Side-chain substitutions in an antibody Fv directed against a bacterial GNAT-family acetyltransferase

The surface covered by the binder was a stretch of β-strands and adjoining loops, where exposed tyrosines and valines lay among lysines and acidic residues. It belonged to a bacterial acetyltransferase of the GNAT family, of which the sequence used may be a single domain. The binder was an antibody Fv of 234 residues. All structures described here, and every gain, loss or lack of change, were estimated by computation rather than measured.

Target sequence: MEQKDIEVILQYRQREVDMDEVFHRIKEDYEAHGHKEEIKKQEVYVKPEDFTAYYVINGDAVGKVQLF

Starting Fv: VH: QVQLQQSGPEVVKPGASVKMSCKASGYTSDLILIHWVRQKPGQGLDWIGYILPSEGKTDYDEKFKGKATLTSDTSTSTAYMELSSLRSEDTAVYYCARSPYIPGILLPFNYWGQGTLVTVSS VL: DIVMTQSPDSLAVSLGERVTMNCKSSQSLYSSELGKNGLAWYQQKPGQSPKLLIYWASTRASGVPDRFSGSGSGTDFTLTISSVQAEDVAVYYCQQYYSGYTFGGGTKLEIK

The predicted pose of the binder on its target:
Amino acid sequence: MEQKDIEVILQYRQREVDMDEVFHRIKEDYEAHGHKEEIKKQEVYVKPEDFTAYYVINGDAVGKVQLF
Amino acid sequence: QVQLQQSGPEVVKPGASVKMSCKASGYTSDLILIHWVRQKPGQGLDWIGYILPSEGKTDYDEKFKGKATLTSDTSTSTAYMELSSLRSEDTAVYYCARSPYIPGILLPFNYWGQGTLVTVSS
Amino acid sequence: DIVMTQSPDSLAVSLGERVTMNCKSSQSLYSSELGKNGLAWYQQKPGQSPKLLIYWASTRASGVPDRFSGSGSGTDFTLTISSVQAEDVAVYYCQQYYSGYTFGGGTKLEIK
Repeated sequence: MEQKDIEVILQYRQREVDMDEVFHRIKEDYEAHGHKEEIKKQEVYVKPEDFTAYYVINGDAVGKVQLF
Repeated sequence: QVQLQQSGPEVVKPGASVKMSCKASGYTSDLILIHWVRQKPGQGLDWIGYILPSEGKTDYDEKFKGKATLTSDTSTSTAYMELSSLRSEDTAVYYCARSPYIPGILLPFNYWGQGTLVTVSS
Repeated sequence: DIVMTQSPDSLAVSLGERVTMNCKSSQSLYSSELGKNGLAWYQQKPGQSPKLLIYWASTRASGVPDRFSGSGSGTDFTLTISSVQAEDVAVYYCQQYYSGYTFGGGTKLEIK
């Protein structure tokens, strides 16, 4: 099994989300704020207690998306 | 292309106060901290404190409590530092710098202003 | 308070040489919650502001040349420049951000 075949499901207090969907939300949020640069580096800080994933893209763009 | 533009140099006498500014432009976000760092002539870097402009929340290194006061004006994307009761040993370049703000996580400074020289002389 | 100690205070090397410099902290910078060390390296060229080079001990910041690398864990950290270029003349500072923020005293790099 290659790593590409792995699906990551985050579960927290009877809530869940597919992490692929979270990464999709991040890309859309990044583009919605007017950013069109290629994403070369993406750091994602998942904080289930906040129901939020925070992102830093290319060391520069900082944002957040809903986790659940 | 985040830019931090600091106010110009200040020359003041002992006992005076100065207030300097740090204006953020380019990409802006509520999820940032503005830090302040002192560099005395020929010396290293001293972290002074930060402000979270979106909430007005501040934190200071102990040796700068009572010396530095950090404020911000979100309508102009500008952070301020006021230094009080200046002495000759406070002569230094004062930088502002930016880090991402993520609750519960400290992050390093990915953008820096050009520095403001404060000279305290009698 | 975490004390950060850098060594050596200064180095003079020839172009193309490999350079290492060290940073030690008075306590561990490793976060078990993040699985990372809260340690950064900055470069300050003469007359310029500091620039972030490395964070989380070993992650290269955007736009930083491959010749810069960071290593170490816990209390002992190293910045390596694999082949020194003329533009690398600077003072290099480490910084802990595990608990508050503290800079090391710096290592000055000069070209012979």

Residues are numbered sequentially along each chain, not by an antibody convention, and binder residues carry the prefix VH or VL. In the starting model, CDR-H3 lay across target Y45, K47, Y54, V56 and V62 and made hydrogen bonds at G59 and D60. CDR-H1 covered target H35 and the segment from D60 to K64, while VL residues in and beside CDR-L2 reached target K41, E43 and Y45. Each design was made from, and compared with, the best one so far, termed the working design.

(1) Carrying VH I105Y, the binder was predicted to bind about as well as the working design, which at this stage was the starting Fv. The isoleucine, in CDR-H3, had rested against target Y45. The tyrosine kept that contact and extended to target K47, but VL W56 lost its hydrogen bond to Y45. The gain and the loss may have offset each other, and the substitution was not retained.

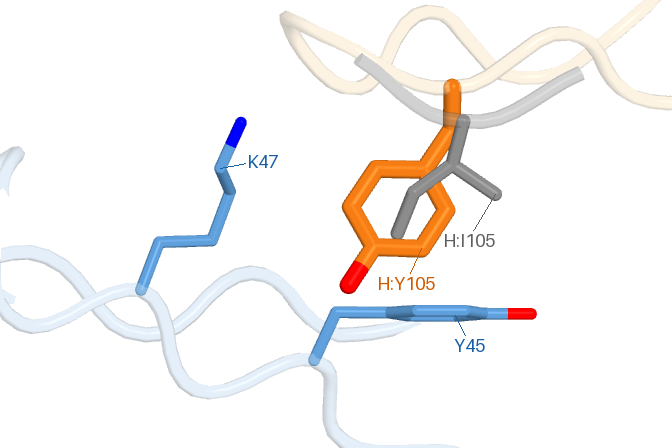
VH I105Y beside target Y45 and K47, with the old side chain in gray, the new one in orange and the target residues in blue. Dashes in these pictures mark polar contacts in a single prediction; a bond that most other predictions lack is treated as absent in the text.

(2) The predicted affinity of the VH L107F variant came out ahead of the working design. The CDR-H3 leucine had only grazed target Y45, whereas the phenylalanine lay against both Y45 and V56, suggesting that a broad, flat ring filled this hydrophobic patch better. In CDR-L1, VL L34 gained contact with target Y45 and VL K36 formed a salt bridge with target E43. VH Y27 and VH P100 lost their contacts with target A61 and V56, respectively, and VH R98 lost its hydrogen bond to the target D60 backbone. This variant became the working design.

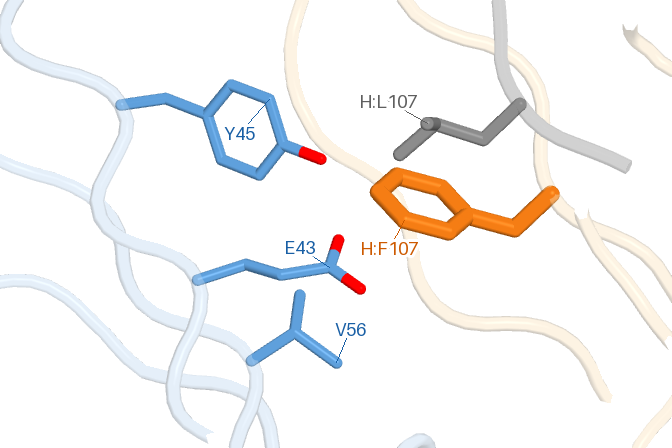
VH L107F with target E43, Y45 and V56.

(3) With VH I105L, the modelled affinity was neither raised nor lowered appreciably. Leucine met target Y45 just as isoleucine had, so the branching of the side chain seemed to matter little here. The working design was unchanged.

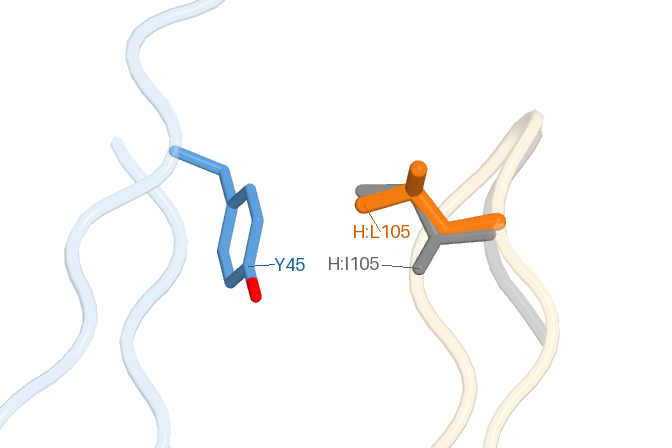
VH I105L with target Y45.

(4) Carrying VH I105W, the binder was expected to bind worse than the working design. Isoleucine had sat against target Y45, but the tryptophan could not be placed reliably, so no new contacts could be assigned. Since leucine and tyrosine had both been tolerated, the fused rings may have exceeded the space available. The isoleucine was kept.

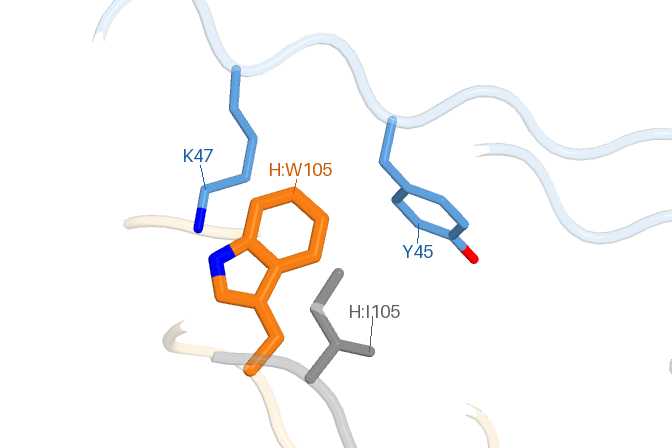
VH I105W with target Y45 and K47.

(5) The computed affinity of the VH F107L/VL Y97H variant fell behind that of the working design, and the pair was discarded. Returning to leucine gave up target V56 and left only a marginal contact with Y45. The VH contacts lost in design 2 came back, the VL contacts gained there disappeared, and VL T59 left target K41. VL position 97, in CDR-L3, made no persistent contact as either tyrosine or histidine. Loss of the phenylalanine was the likelier cause, although this design could not separate the two substitutions.

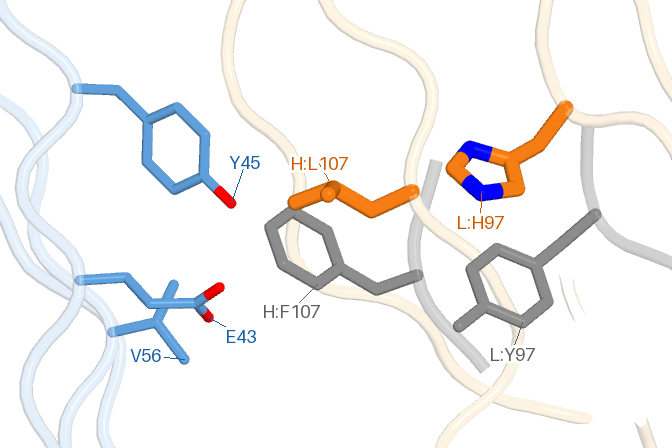
VH F107L/VL Y97H with target E43, Y45 and V56.

(6) VL L34Y lowered the predicted affinity relative to the working design. The CDR-L1 leucine had lain against target Y45, while the tyrosine lost that contact and merely brushed target K47. The longer, more rigid side chain apparently could not take the leucine's place beside the target ring, and it was not adopted.

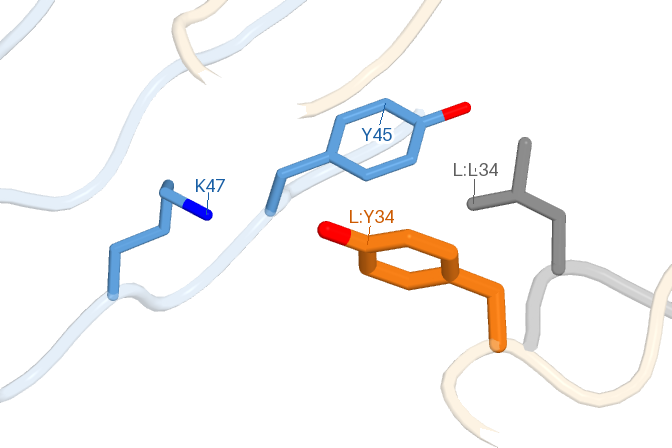
VL L34Y with target Y45 and K47.

(7) Carrying VH R98S, the binder was modelled as binding much like the working design. The arginine, at the base of CDR-H3, had by now only a glancing contact with target D60, and the serine had no lasting contact at all. In CDR-H1, VH T28 gained a hydrogen bond to target H35 and VH S29 settled against target V62. Either the arginine contributed little or these contacts made up for its removal. The working design kept it.

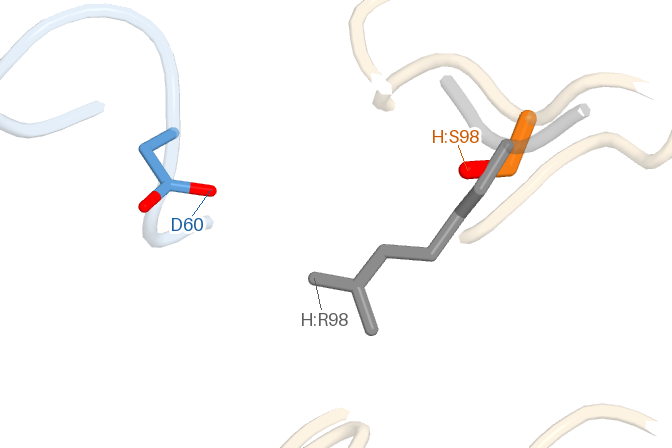
VH R98S with target D60.

(8) Set against the working design, the VH P108K variant came out ahead in predicted affinity. The CDR-H3 proline had not engaged the target consistently, whereas the lysine formed a hydrogen bond to the backbone of target G59. A long side chain ending in an amino group is well suited to reaching a loop carbonyl, and removing proline may also have relaxed CDR-H3. The gain came despite loss of the salt bridge between VL K36 and target E43, and the substitution was carried forward.

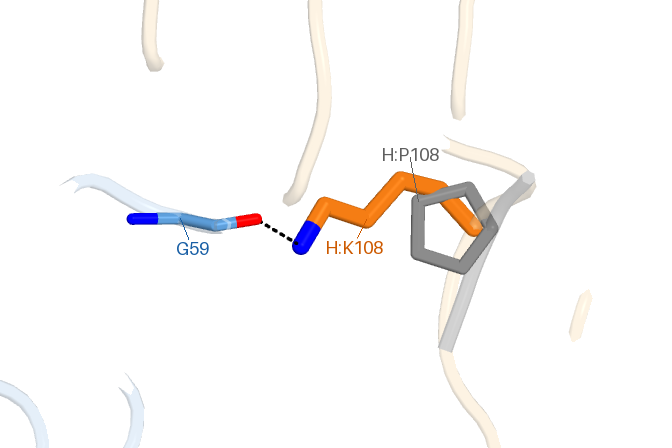
VH P108K with target G59.

(9) The pair VH I102V/I105Y raised the computed affinity and gave a new working design. At VH position 102, valine kept the isoleucine's contacts with target Y45 and Y54 but no longer reached V62. The tyrosine at VH position 105 lay against target Y45, as isoleucine had, and VH P100 regained target V56. A shorter side chain may have let CDR-H3 settle differently, but the contacts offered no clear explanation. VH I105Y had been neutral in an earlier background and VH I102V was not tested alone, so the gain could be assigned only to the pair.

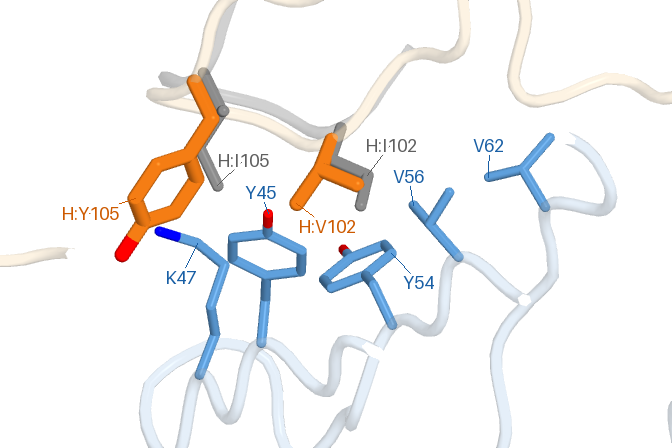
VH I102V/I105Y with target Y45, K47, Y54, V56 and V62.

(10) Carrying VH Y111K, the binder was predicted to bind less well than the working design. The tyrosine, at the end of CDR-H3, had both lain against target D60 and formed a hydrogen bond with it. Lysine scarcely reached that aspartate, despite its opposite charge. VH R98 gained a salt bridge and a backbone hydrogen bond with target D60, and VH N110 also bonded to it, yet these apparently did not replace the fit of the ring and its hydroxyl. The tyrosine stayed.

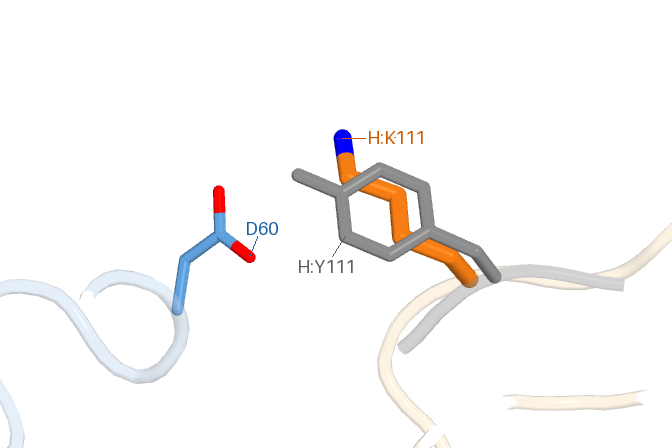
VH Y111K with target D60.

(11) The modelled affinity of the VH F107L variant came out behind the working design. Leucine made only faint contact with target Y45 and V56, both of which phenylalanine had covered, and a new hydrogen bond from VH N110 to target D60 did not compensate. Made alone, this reversion supported the reading of designs 2 and 5 that the patch favored the larger, aromatic side chain. Phenylalanine was retained.

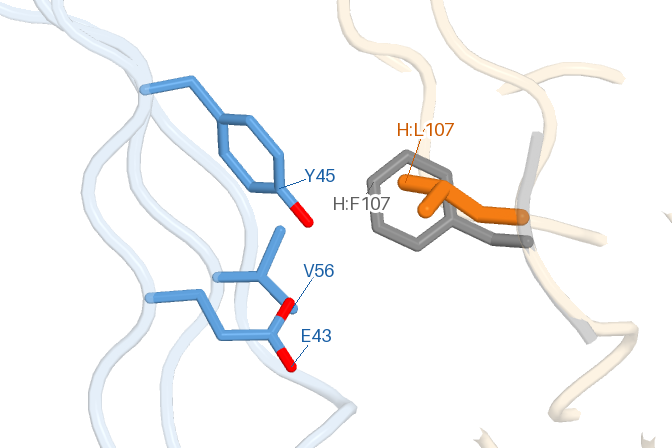
VH F107L with target E43, Y45 and V56.

(12) With VH G104D/VL E33S/VL K36R, the predicted affinity was raised, and all three substitutions entered the working design. In CDR-H3, an aspartate replaced a glycine that had no stable contact and formed a salt bridge with target K47. In CDR-L1, the lysine had been only loosely in touch with target E43. The arginine formed a salt bridge with E43, lay against target Y45 and made a hydrogen bond to it, as its flat guanidinium group is well shaped to do. VL position 33 held no regular contact before or after. Better charge pairing on either side of target Y45 was a plausible cause, but no single substitution could be credited.

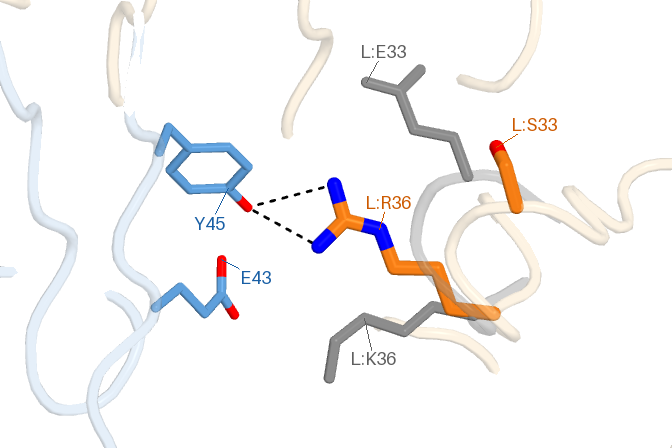
VL K36R and VL E33S with target E43 and Y45.

(13) Carrying VH P103F, the binder was expected to bind far worse than the working design. The CDR-H3 proline had nestled against target K47 and Y54, whereas the model gave no dependable position for the phenylalanine. The compact proline may have both fitted a confined site and held the loop in shape, although this remained an inference. The substitution was rejected.

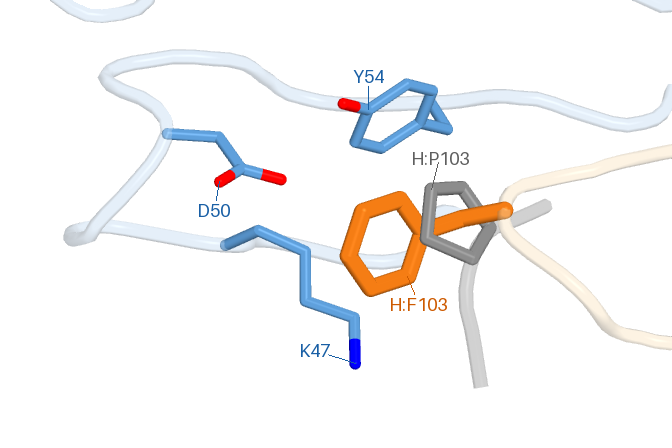
VH P103F with target K47, D50 and Y54.

(14) The VH S29A/R98K/Y111N variant trailed the working design in computed affinity and was set aside. Alanine removed a tenuous CDR-H1 contact with target V62. Lysine turned the arginine's weak contact with target D60 into a salt bridge, and VH N110 moved against D60 as well. The asparagine, however, hardly met D60, losing both the close fit and the hydrogen bond of the tyrosine. As in design 10, a salt bridge from VH position 98 failed to rescue a variant lacking VH Y111, although the three effects were not separated.

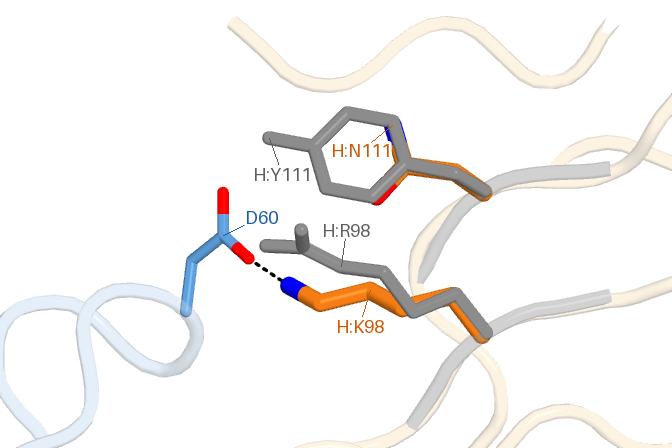
VH Y111N and VH R98K with target D60.

(15) VH F107L/K108G lowered the predicted affinity sharply, and the working design was left as it stood. Leucine again only skimmed target Y45 and V56, and glycine removed the lysine's hydrogen bond to the target G59 backbone. VH D104 also came close to target E49, a pairing of like charges. The drop exceeded that for VH F107L alone in design 11, which suggested an added cost from losing the lysine or loosening the loop, though the backgrounds differed.

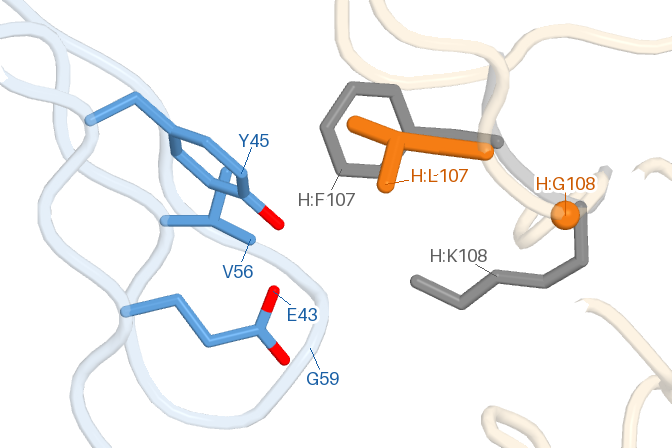
VH F107L/K108G with target E43, Y45, V56 and G59.

The best design overall was design 12, which differed from the starting Fv by VH I102V/G104D/I105Y/L107F/P108K and VL E33S/K36R. It was predicted to bind far better than the starting Fv, and its interface was modelled with confidence.

Final Fv: VH: QVQLQQSGPEVVKPGASVKMSCKASGYTSDLILIHWVRQKPGQGLDWIGYILPSEGKTDYDEKFKGKATLTSDTSTSTAYMELSSLRSEDTAVYYCARSPYVPDYLFKFNYWGQGTLVTVSS VL: DIVMTQSPDSLAVSLGERVTMNCKSSQSLYSSSLGRNGLAWYQQKPGQSPKLLIYWASTRASGVPDRFSGSGSGTDFTLTISSVQAEDVAVYYCQQYYSGYTFGGGTKLEIK

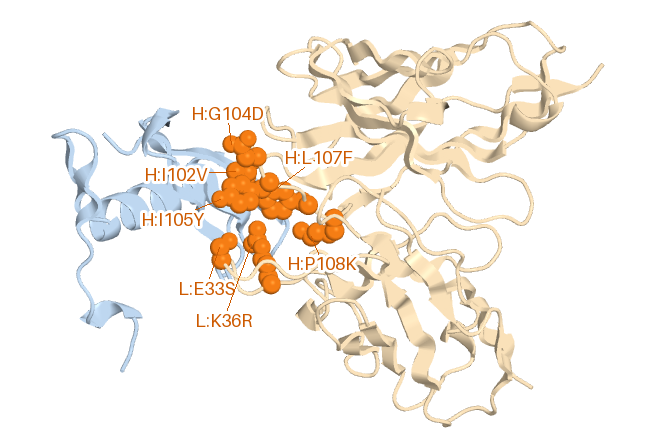
The whole final complex, with the target in pale blue, the binder in pale orange and the side chains that differ from the start as orange spheres.

Taken together, the predictions favored a hydrophobic CDR-H3 surface over target Y45, Y54 and V56, with CDR-H1 covering target V62 through VH Y27 and L31. They preferred phenylalanine to leucine at VH 107, proline to phenylalanine at VH 103, and, when tested, leucine to tyrosine at VL 34. VH 105 accepted isoleucine, leucine or tyrosine, and valine at VH 102 was favorable together with that tyrosine. Around this core, the models favored lysine at VH 108 for the target G59 backbone and tyrosine at VH 111 for target D60. Aspartate at VH 104 and arginine at VL 36, facing target K47 and E43, were favored as part of a set that included VL E33S. The changes to avoid, on these predictions, were tryptophan at VH 105, bulk at VH 103, removal of the ring at VH 107, and exchange of VH Y111 for lysine or asparagine, even where a new salt bridge to target D60 appeared.